# A nanobody against a Prevotellaceae diphosphokinase

The starting design was a nanobody (VHH) that sat across helices and loops of its target, 2-amino-4-hydroxy-6-hydroxymethyldihydropteridine diphosphokinase from Prevotellaceae, using all three CDRs and part of its framework. All structures and binding effects here came from computation, not measurement.

Target sequence: MMHSVIISLASNHDAKQNLNEARRCLAQIFSNVKYSNELLTDPINAKRKDKYLNQLAQFESAFDAEQINSRLKAVEQQIGRTDEDRQQGIVRIDLDLLQHDEQRYHLKDWERPYVQKLLPEL

Starting nanobody: EVQLVESGGGQVETGGSLRLSCQASGSTSSITDSAWFRQRPGKEREFVATIIYIFNYITYGSSVKGRFTISRDNAKSTVYLQMNSLKPEDTAVYYCYAETVTGYSWGQGTQVTVSS

Computed backbone of the complex, before any changes:
């Protein structure tokens, strides 16, 4: 039984490199991941002025939402996510589960224009 | 392409133990993670345990955590599920699952029956 999954990738620090590394990790834990184009956006509510590089991904998985989230957190940890980075507003990589079958997550993210712009590319 | 064959199923009394094996064949070097799922009578297939090779990352379903242990032997292309303190509600068909670089595979399943 396979589930349809949509996730987002975002980075505001060494963003090209960190998104490349995130995609490498995702290919090793999910199969046949399809990606949108990358899109640069301004930060919404942050003290840093660094732009975000964003991307959506879609794949099928046998795992439920809890297990998908656990796997995404493992990739974030592998790339590097420290308390110091968080306090400084540095996001080396942020991987969020947006949809698992009909269930949506991070509902405010669905309101963001970049999500709506990139979603048809999937 | 990867084929998976489960073994080690059978009948065991409540409180007993059983060890399942999942032998992989074919393009086994392309396997990136393995998992066990189960389907209890009248229920949807549910997650039991997974091991992700590159992170050495292991997680369990809440109903089996502390009782079941997933492990692997890379040389034998085999993944194991050690099931201890078995309960009647663990009665199910247990399926081996593997992700590969290009796709995924399911085994045919092995029956585990835990009697009162």
């Amino acid at each position: 039984m396979m589930h349809s999954v949509i996730i987002s990738l975002a980075s505001n620090h060494d963003a090209k490199q960190n998104l490349n590394e995130a995609r490498r990790c995702l290919a090793q834990i999910f199969s046949n991941v399809k990606y949108s184009n990358e899109l640069l956006t301004d930060p919404i509510n942050a003290k840093r002025k660094d732009k975000y590089l964003n991307q959506l991904a879609q794949f099928e998985s046998a795992f439920d939402a809890e297990q998908i989230n656990s796997r995404l957190k493992a990739v974030e940890q592998q790339i590097g996510r420290t308390d110091e980075d968080r306090q400084q507003g540095i996001v080396r990589i942020d991987l969020d589960l947006l949809q698992h079958d009909e269930q949506r997550y991070h509902l405010k993210d669905w309101e963001r224009p970049y999500v709506q712009k990139l979603l048809p590319e999937l | 392409e990867v084929q998976l064959v489960e073994s080690g199923g059978g009948q065991v009394e409540t409180g007993g133990s059983l060890r399942l094996s999942c032998q992989a064949s074919g393009s086994t070097s392309s396997i990136t993670d393995s998992a066990w799922f189960r389907q209890r009578p009248g229920k949807e297939r549910e997650f039991v345990a997974t091991i992700i090779y590159i992170f050495n990352y292991i997680t369990y379903g809440s109903s089996v955590k502390g009782r079941f242990t997933i492990s692997r032997d890379n040389a034998k292309s085999t993944v194991y599920l050690q099931m201890n303190s078995l309960k009647p509600e663990d009665t199910a068909v247990y399926y081996c699952y593997a992700e590969t670089v290009t796709g995924y595979s399911w085994g045919q399943g092995t029956q585990v029956t835990v009697s009162s």

Numbering runs sequentially along each chain and follows no antibody scheme. The binder's A35, F37, F47, Y97 and W106 gathered around target A62 and F63. In CDR1, D33 formed a salt bridge with target R71, which also hydrogen-bonded to binder T50. CDR2 laid I52, I54, F55 and Y57 against the target's helices, while CDR3 hydrogen-bonded to target loop residues S31 and N32.

A script chose the edits. Each variant was built on, and compared with, the best design so far, called the incumbent.

## CDR3 and the target's loops

For Y104N, the predicted binding verdict was neutral, and the edit was not kept. The CDR3 tyrosine had rested against target M2, which the smaller asparagine only grazed. That contact therefore seemed to contribute little.

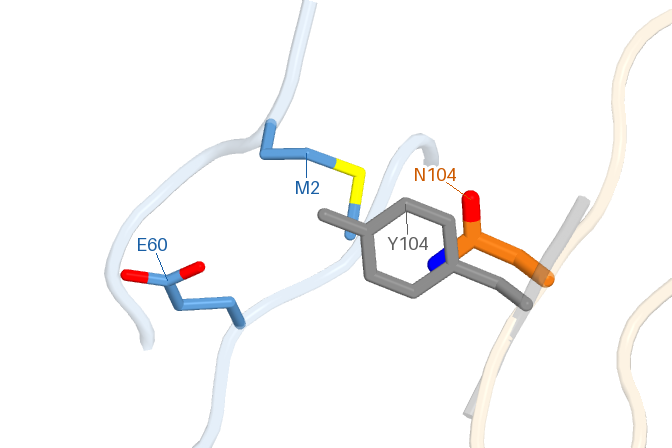
Y104N is shown with target M2 and E60, the old side chain in gray, the new one in orange and target residues in blue. These views use one predicted model apiece and draw its polar contacts as dashes; the discussion ignores those that don't recur across predictions.

With E99R and Y104T on the binder, predicted affinity roughly matched the incumbent's, so neither was adopted. E99 had hydrogen-bonded to target S31. The longer arginine retained a bond to S31, reached the backbone of target Q28, I29 and F30, and lay against the latter two. Meanwhile T104 let go of target M2, binder T32 stopped leaning on Q28, and binder G103 lost its bond to S31. Gains and losses may have cancelled.

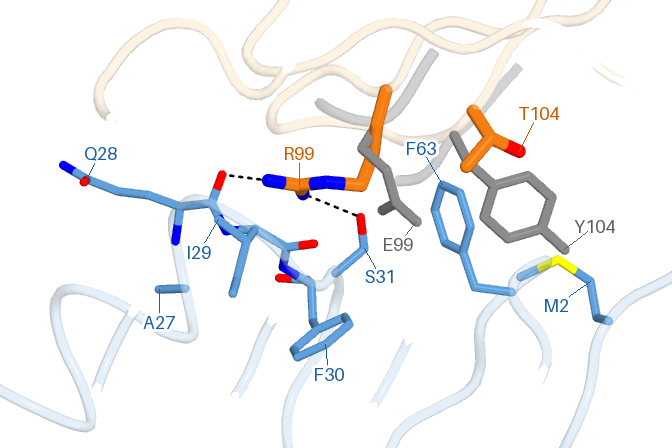
E99R and Y104T are shown with target M2, A27 through S31, and F63.

V101P seemed to enhance predicted affinity, and this variant became the incumbent. The CDR3 valine had made no lasting contact, whereas proline's backbone hydrogen-bonded to that of target N32. Proline's ring restricts the main chain, so it may have held the loop in a shape suited to the target.

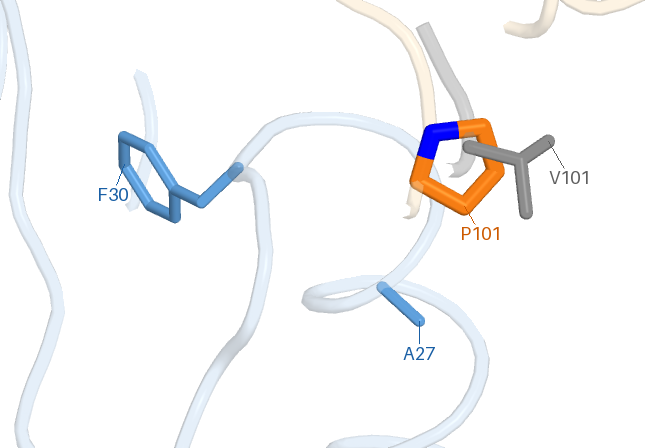
V101P is shown with target A27 and F30.

## Aromatic contacts in CDR2 and CDR3

Looking at F55Y with Y97K, the computed verdict was strongly unfavorable, and both were dropped. Y55 retained the phenylalanine's contacts with target C25, I29, A74 and Q78 but lost V75. K97 gave up the tyrosine's hold on target A62 and F63, and the binder sat differently. A hydroxyl and a charge had each entered largely nonpolar surroundings, and either could have been responsible.

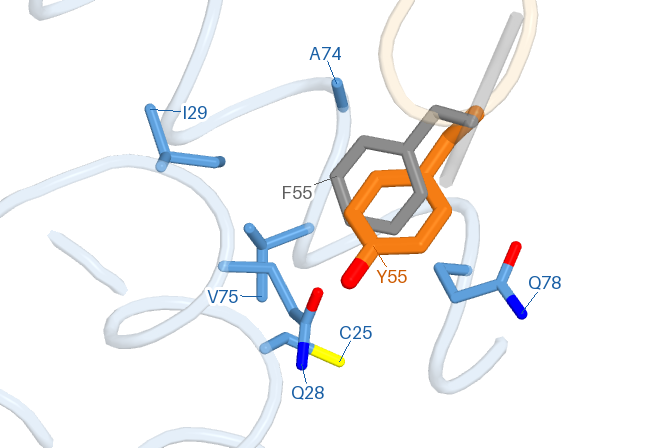
F55Y is shown with target C25, Q28, I29, A74, V75 and Q78.

With D33E and Y97D, predicted affinity fell far below that of the incumbent, which stayed. The variant could not be placed reliably on the target, so its contacts were unknown. Lengthening residue 33 might have strained the salt bridge to target R71, and aspartate was probably a poor substitute for a ring beside target A62 and F63.

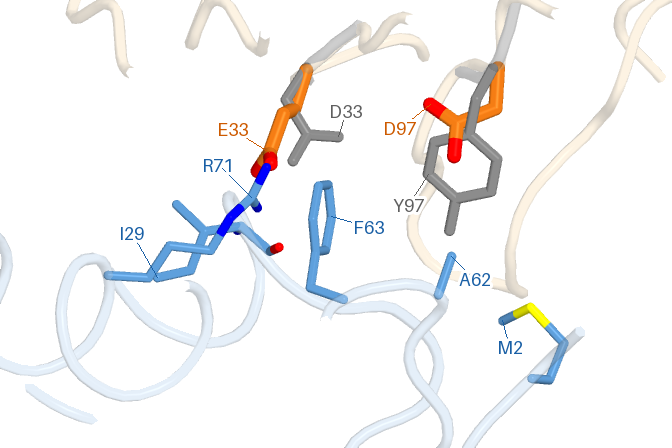
D33E and Y97D, laid onto the earlier design's pose, are shown with target M2, I29, A62, F63 and R71.

Y57F with Y104R appeared to leave modelled affinity intact, and the incumbent stood. Removing the hydroxyl at CDR2 position 57 cost a hydrogen bond to the backbone of target S70, though the ring still met S70 and A74. R104 stayed against target M2 and added a bond to the backbone of target E60. Either these bonds mattered little or one offset the other.

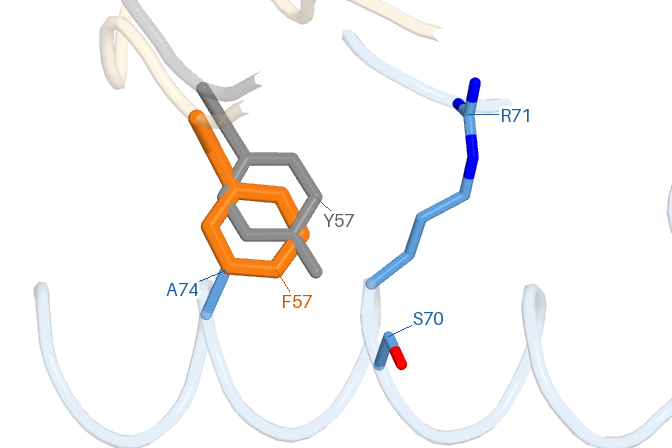
Y57F is shown with target S70, R71 and A74.

For T102F with Y104Q, the predicted verdict was neutral, and neither went forward. Position 102 still bonded to target N32 through its backbone, which may explain its tolerance of a very different side chain. Glutamine took over the tyrosine's contact with target M2, while binder T50 lost touch with target F63.

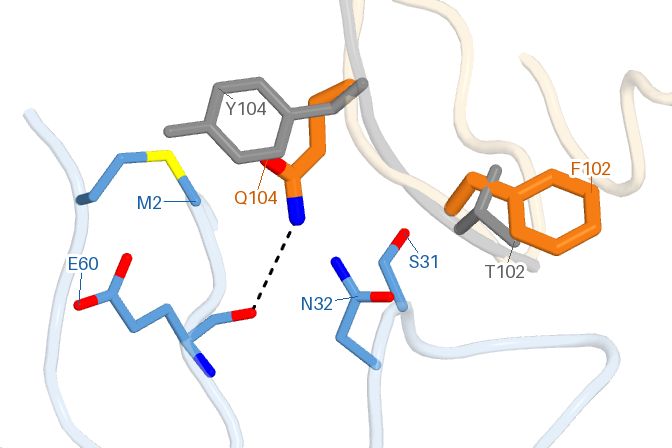
T102F and Y104Q are shown with target M2, S31, N32 and E60.

## CDR1 and CDR2 against the helices

With I52W, predicted affinity decreased sharply, and the edit was discarded. Isoleucine had lain against target I29 and R71. Tryptophan touched both and reached target A74 too, but binder F55 lost its own contact with I29. The large indole plausibly disturbed the fit of neighboring CDR2 residues.

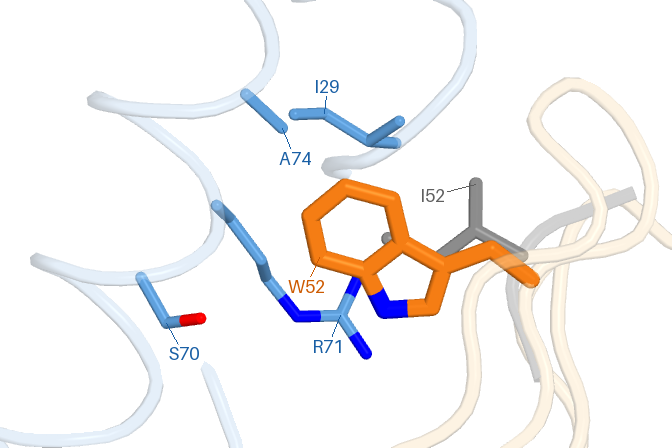
I52W is shown with target I29, S70, R71 and A74.

Y53F and I54F together seemed to enhance computed affinity, and both joined P101 in the incumbent. Neither residue at position 53 made a stable target contact, and F54 lay against target Q28 as isoleucine had. A flat ring might cover that glutamine better, but the contacts did not explain the gain or assign it to either edit.

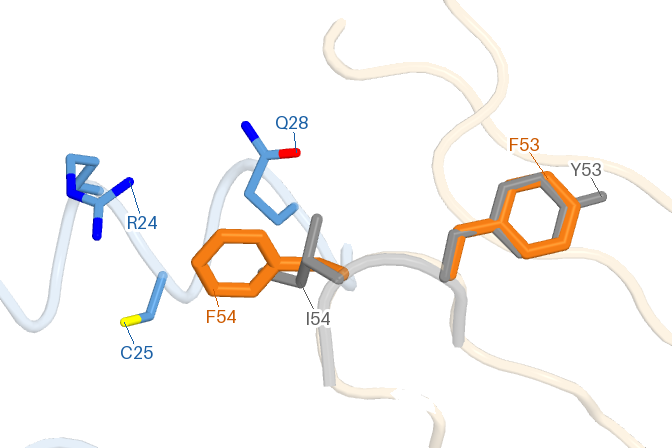
Y53F and I54F are shown with target R24, C25 and Q28.

Looking at D33Y, the predicted verdict was heavily unfavorable, so aspartate stayed. Tyrosine touched target I29, F63 and R71 but could not replace the salt bridge to R71. Binder E99 gained a bond to target S31, while Y57 lost its bond to target S70 and Y97 parted from target F63. The site appeared to need a small charge partner more than extra surface.

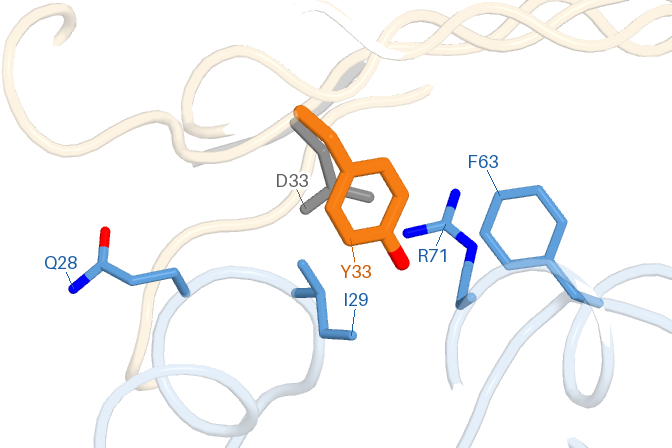
D33Y is shown with target Q28, I29, F63 and R71.

## The CDR3 backbone and its surroundings

With P101G and G103S, predicted affinity decreased relative to the incumbent, and the pair was set aside. G101 and S103 preserved the backbone bonds to target N32 and S31, respectively. Binder E99 gained bonds to S31 while binder T100 lost its own. Because the N32 bond survived, the loss of proline's stiffness was a plausible cause, although the serine could also have contributed.

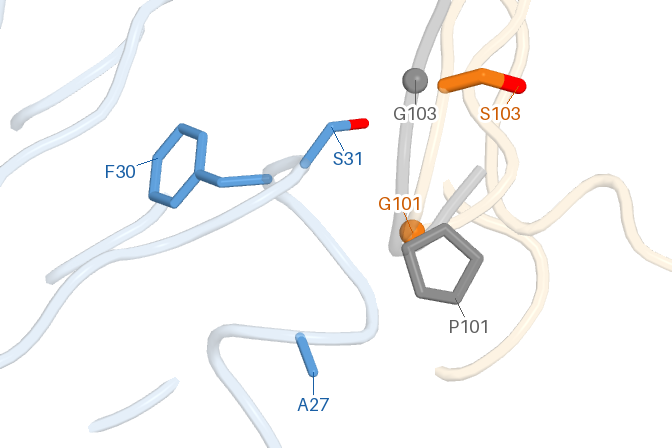
P101G and G103S are shown with target A27, F30 and S31.

P101Y seemed to diminish modelled affinity, and proline was retained. Tyrosine lay against target Q28 and hydrogen-bonded to it, but the backbone bond to target N32 disappeared. Binder E99 again gained bonds to target S31, while F55 and Y57 drew away from target C25 and A74, respectively. Loop shape apparently counted for more than the new side-chain contacts.

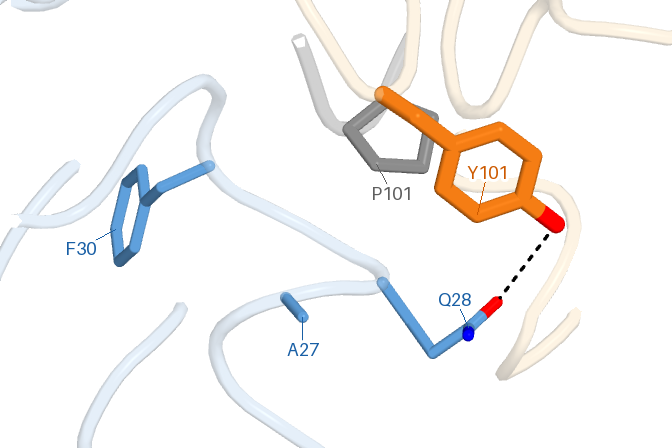
P101Y is shown with target A27, Q28 and F30.

For I52F with E99D, the computed verdict was strongly unfavorable, and neither was kept. In CDR2, phenylalanine still met target R71 but lost I29. In CDR3, the incumbent's E99 had formed a salt bridge with R71, whereas the shorter aspartate bonded to target S31 instead. Poorer nonpolar fit, the missing charge pair or both could have caused the drop.

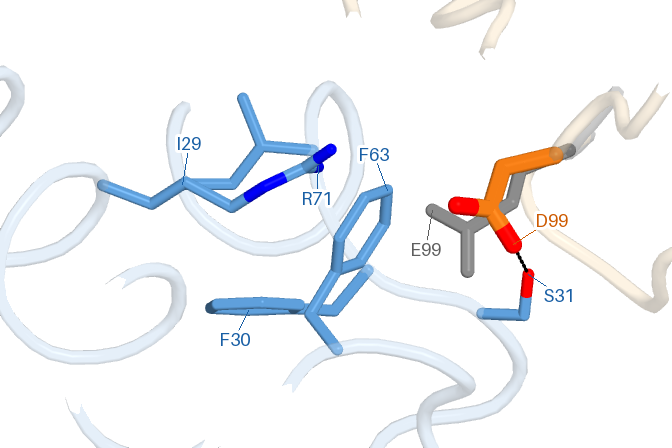
E99D is shown with target I29, F30, S31, F63 and R71.

With T100N, predicted affinity increased, and the variant became the incumbent. Asparagine made the same backbone bond to target S31 as threonine had. The differences lay on either side, where binder E99 gained a hydrogen bond to S31 and P101 settled against target A27. Asparagine accepts backbone angles that threonine disfavors, so it may have helped the loop seat itself.

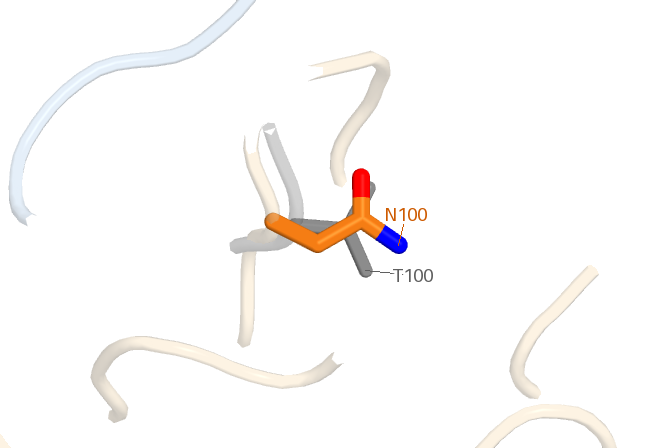
T100N is shown with no target residue near enough to be drawn.

## CDR2 side chains and the CDR3 flank

I52V appeared to leave predicted affinity intact, and the incumbent kept isoleucine. The smaller valine held on to target I29 but no longer reached target R71, whose backbone gained a hydrogen bond from binder Y57. Valine shares isoleucine's branch at the beta carbon, which may have preserved the fit.

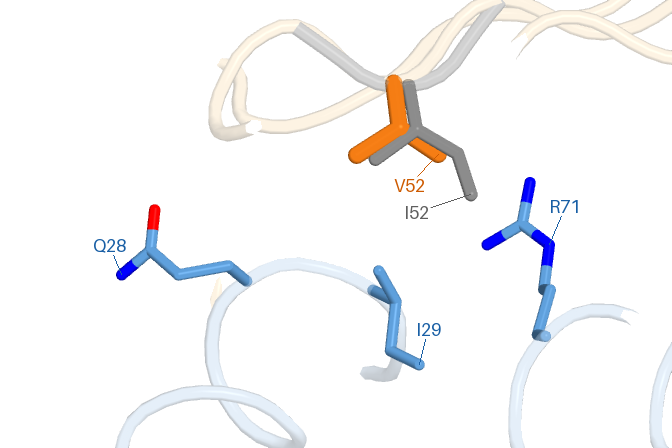
I52V is shown with target Q28, I29 and R71.

Looking at N100L with Y104N, the modelled verdict was unfavorable, and both were dropped. L100 kept the backbone bond to target S31, and N104 still touched target M2. Elsewhere, binder T32 lost its bond to the backbone of target Q28, T50 its contact with target F63, and E99 its salt bridge to target R71. Y104N alone had been neutral in the starting design, so leucine was the likelier cause, perhaps through a change in loop shape.

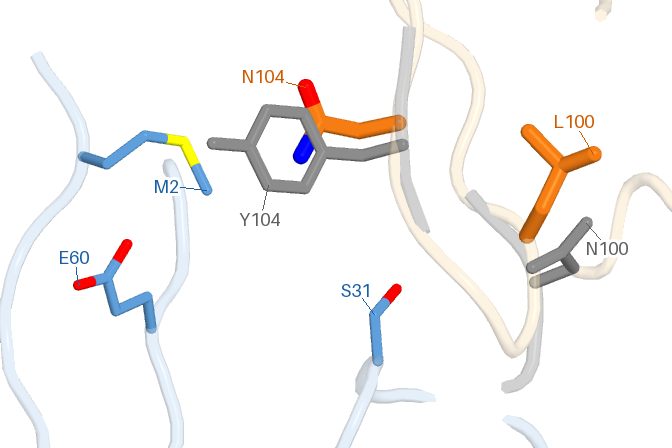
N100L and Y104N are shown with target M2, S31 and E60.

With I52L and Y104F, predicted affinity decreased, and the incumbent stood. F104 met target M2 as tyrosine had, while L52 kept target R71 but lost I29. Valine had done the reverse without penalty, suggesting that I29 was the more valuable partner and that leucine branched in a less suitable place. The edits were not tested separately, however.

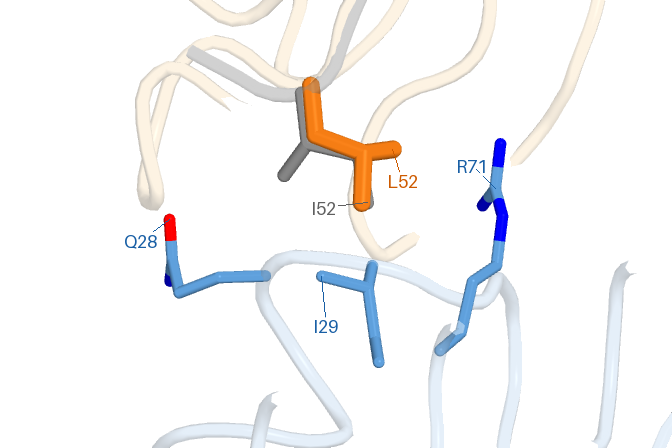
I52L is shown with target Q28, I29 and R71.

F54W seemed to leave computed affinity about where it was, and it was not adopted. Phenylalanine by now touched target C25 and Q28, and tryptophan extended this to target Q78. There was evidently room for a larger ring, but no clear reward for it.

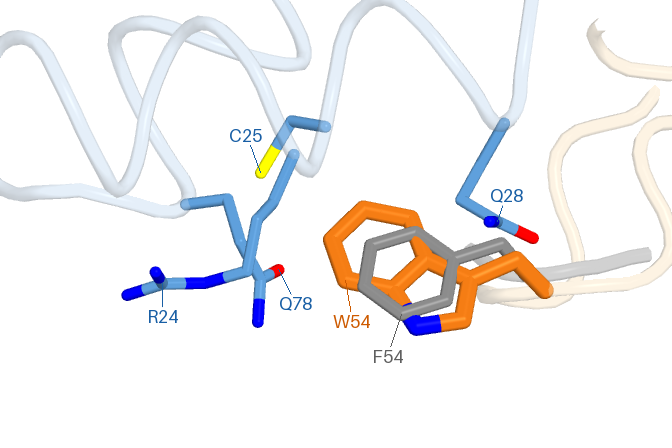
F54W is shown with target R24, C25, Q28 and Q78.

For T50L, the predicted verdict was strongly unfavorable, so threonine stayed. This CDR2 residue had rested on target F63 while hydrogen-bonding to target R71. Leucine touched both but had no hydroxyl to offer, and probably left the arginine's charged end beside a bulkier, nonpolar neighbor.

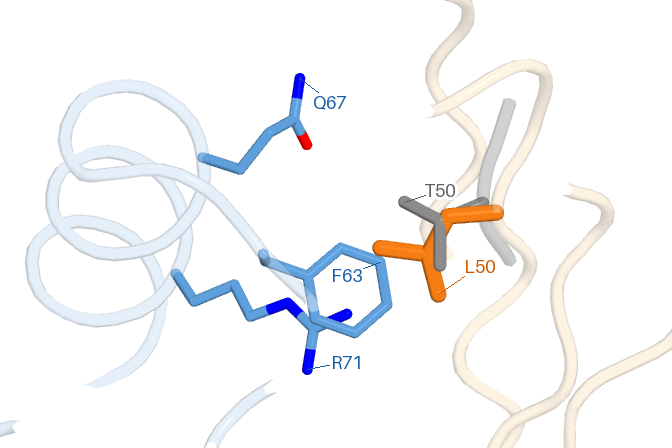
T50L is shown with target F63, Q67 and R71.

## The whole interface

The best design overall carried Y53F, I54F, T100N and V101P. It was predicted to bind far better than the starting design, and its interface was modelled with confidence.

Final nanobody: EVQLVESGGGQVETGGSLRLSCQASGSTSSITDSAWFRQRPGKEREFVATIIFFFNYITYGSSVKGRFTISRDNAKSTVYLQMNSLKPEDTAVYYCYAENPTGYSWGQGTQVTVSS

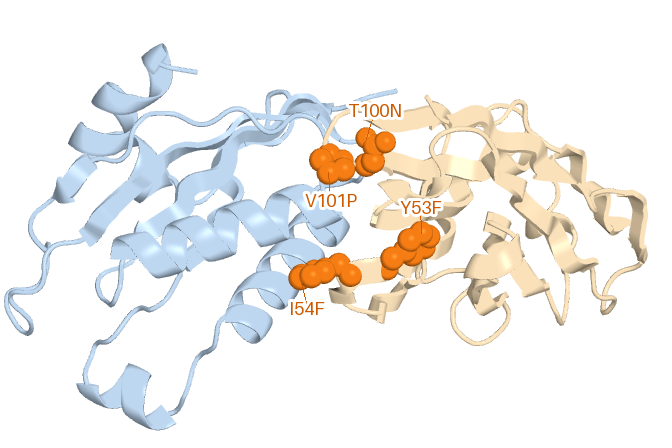
The final complex is shown with the target in pale blue, the binder in pale orange and side chains that differ from the start as orange spheres.

The predictions favored a binder that surrounded target R71 with polar partners: acids at D33 and E99 and a small hydroxyl-bearing residue at T50. Position 99 had some latitude, since arginine, alongside Y104T, found other bonds without a net loss. Against the target's helices, the preference was for a compact, beta-branched isoleucine or valine at 52, beside aromatic rings at 54, 55 and 57. Binder Y97 and the framework aromatics covered target A62 and F63, though the framework itself was never varied.

Along target S31 and N32, the predictions favored backbone hydrogen bonds from a CDR3 carrying N100 and P101, probably for the shape these gave the loop. Binder position 104 appeared permissive. The changes to avoid were large rings at 33 or 52, leucine at 50 and removal of the proline at 101. On the less direct evidence of paired edits, so were a charge at 97 and leucine at 52 or 100.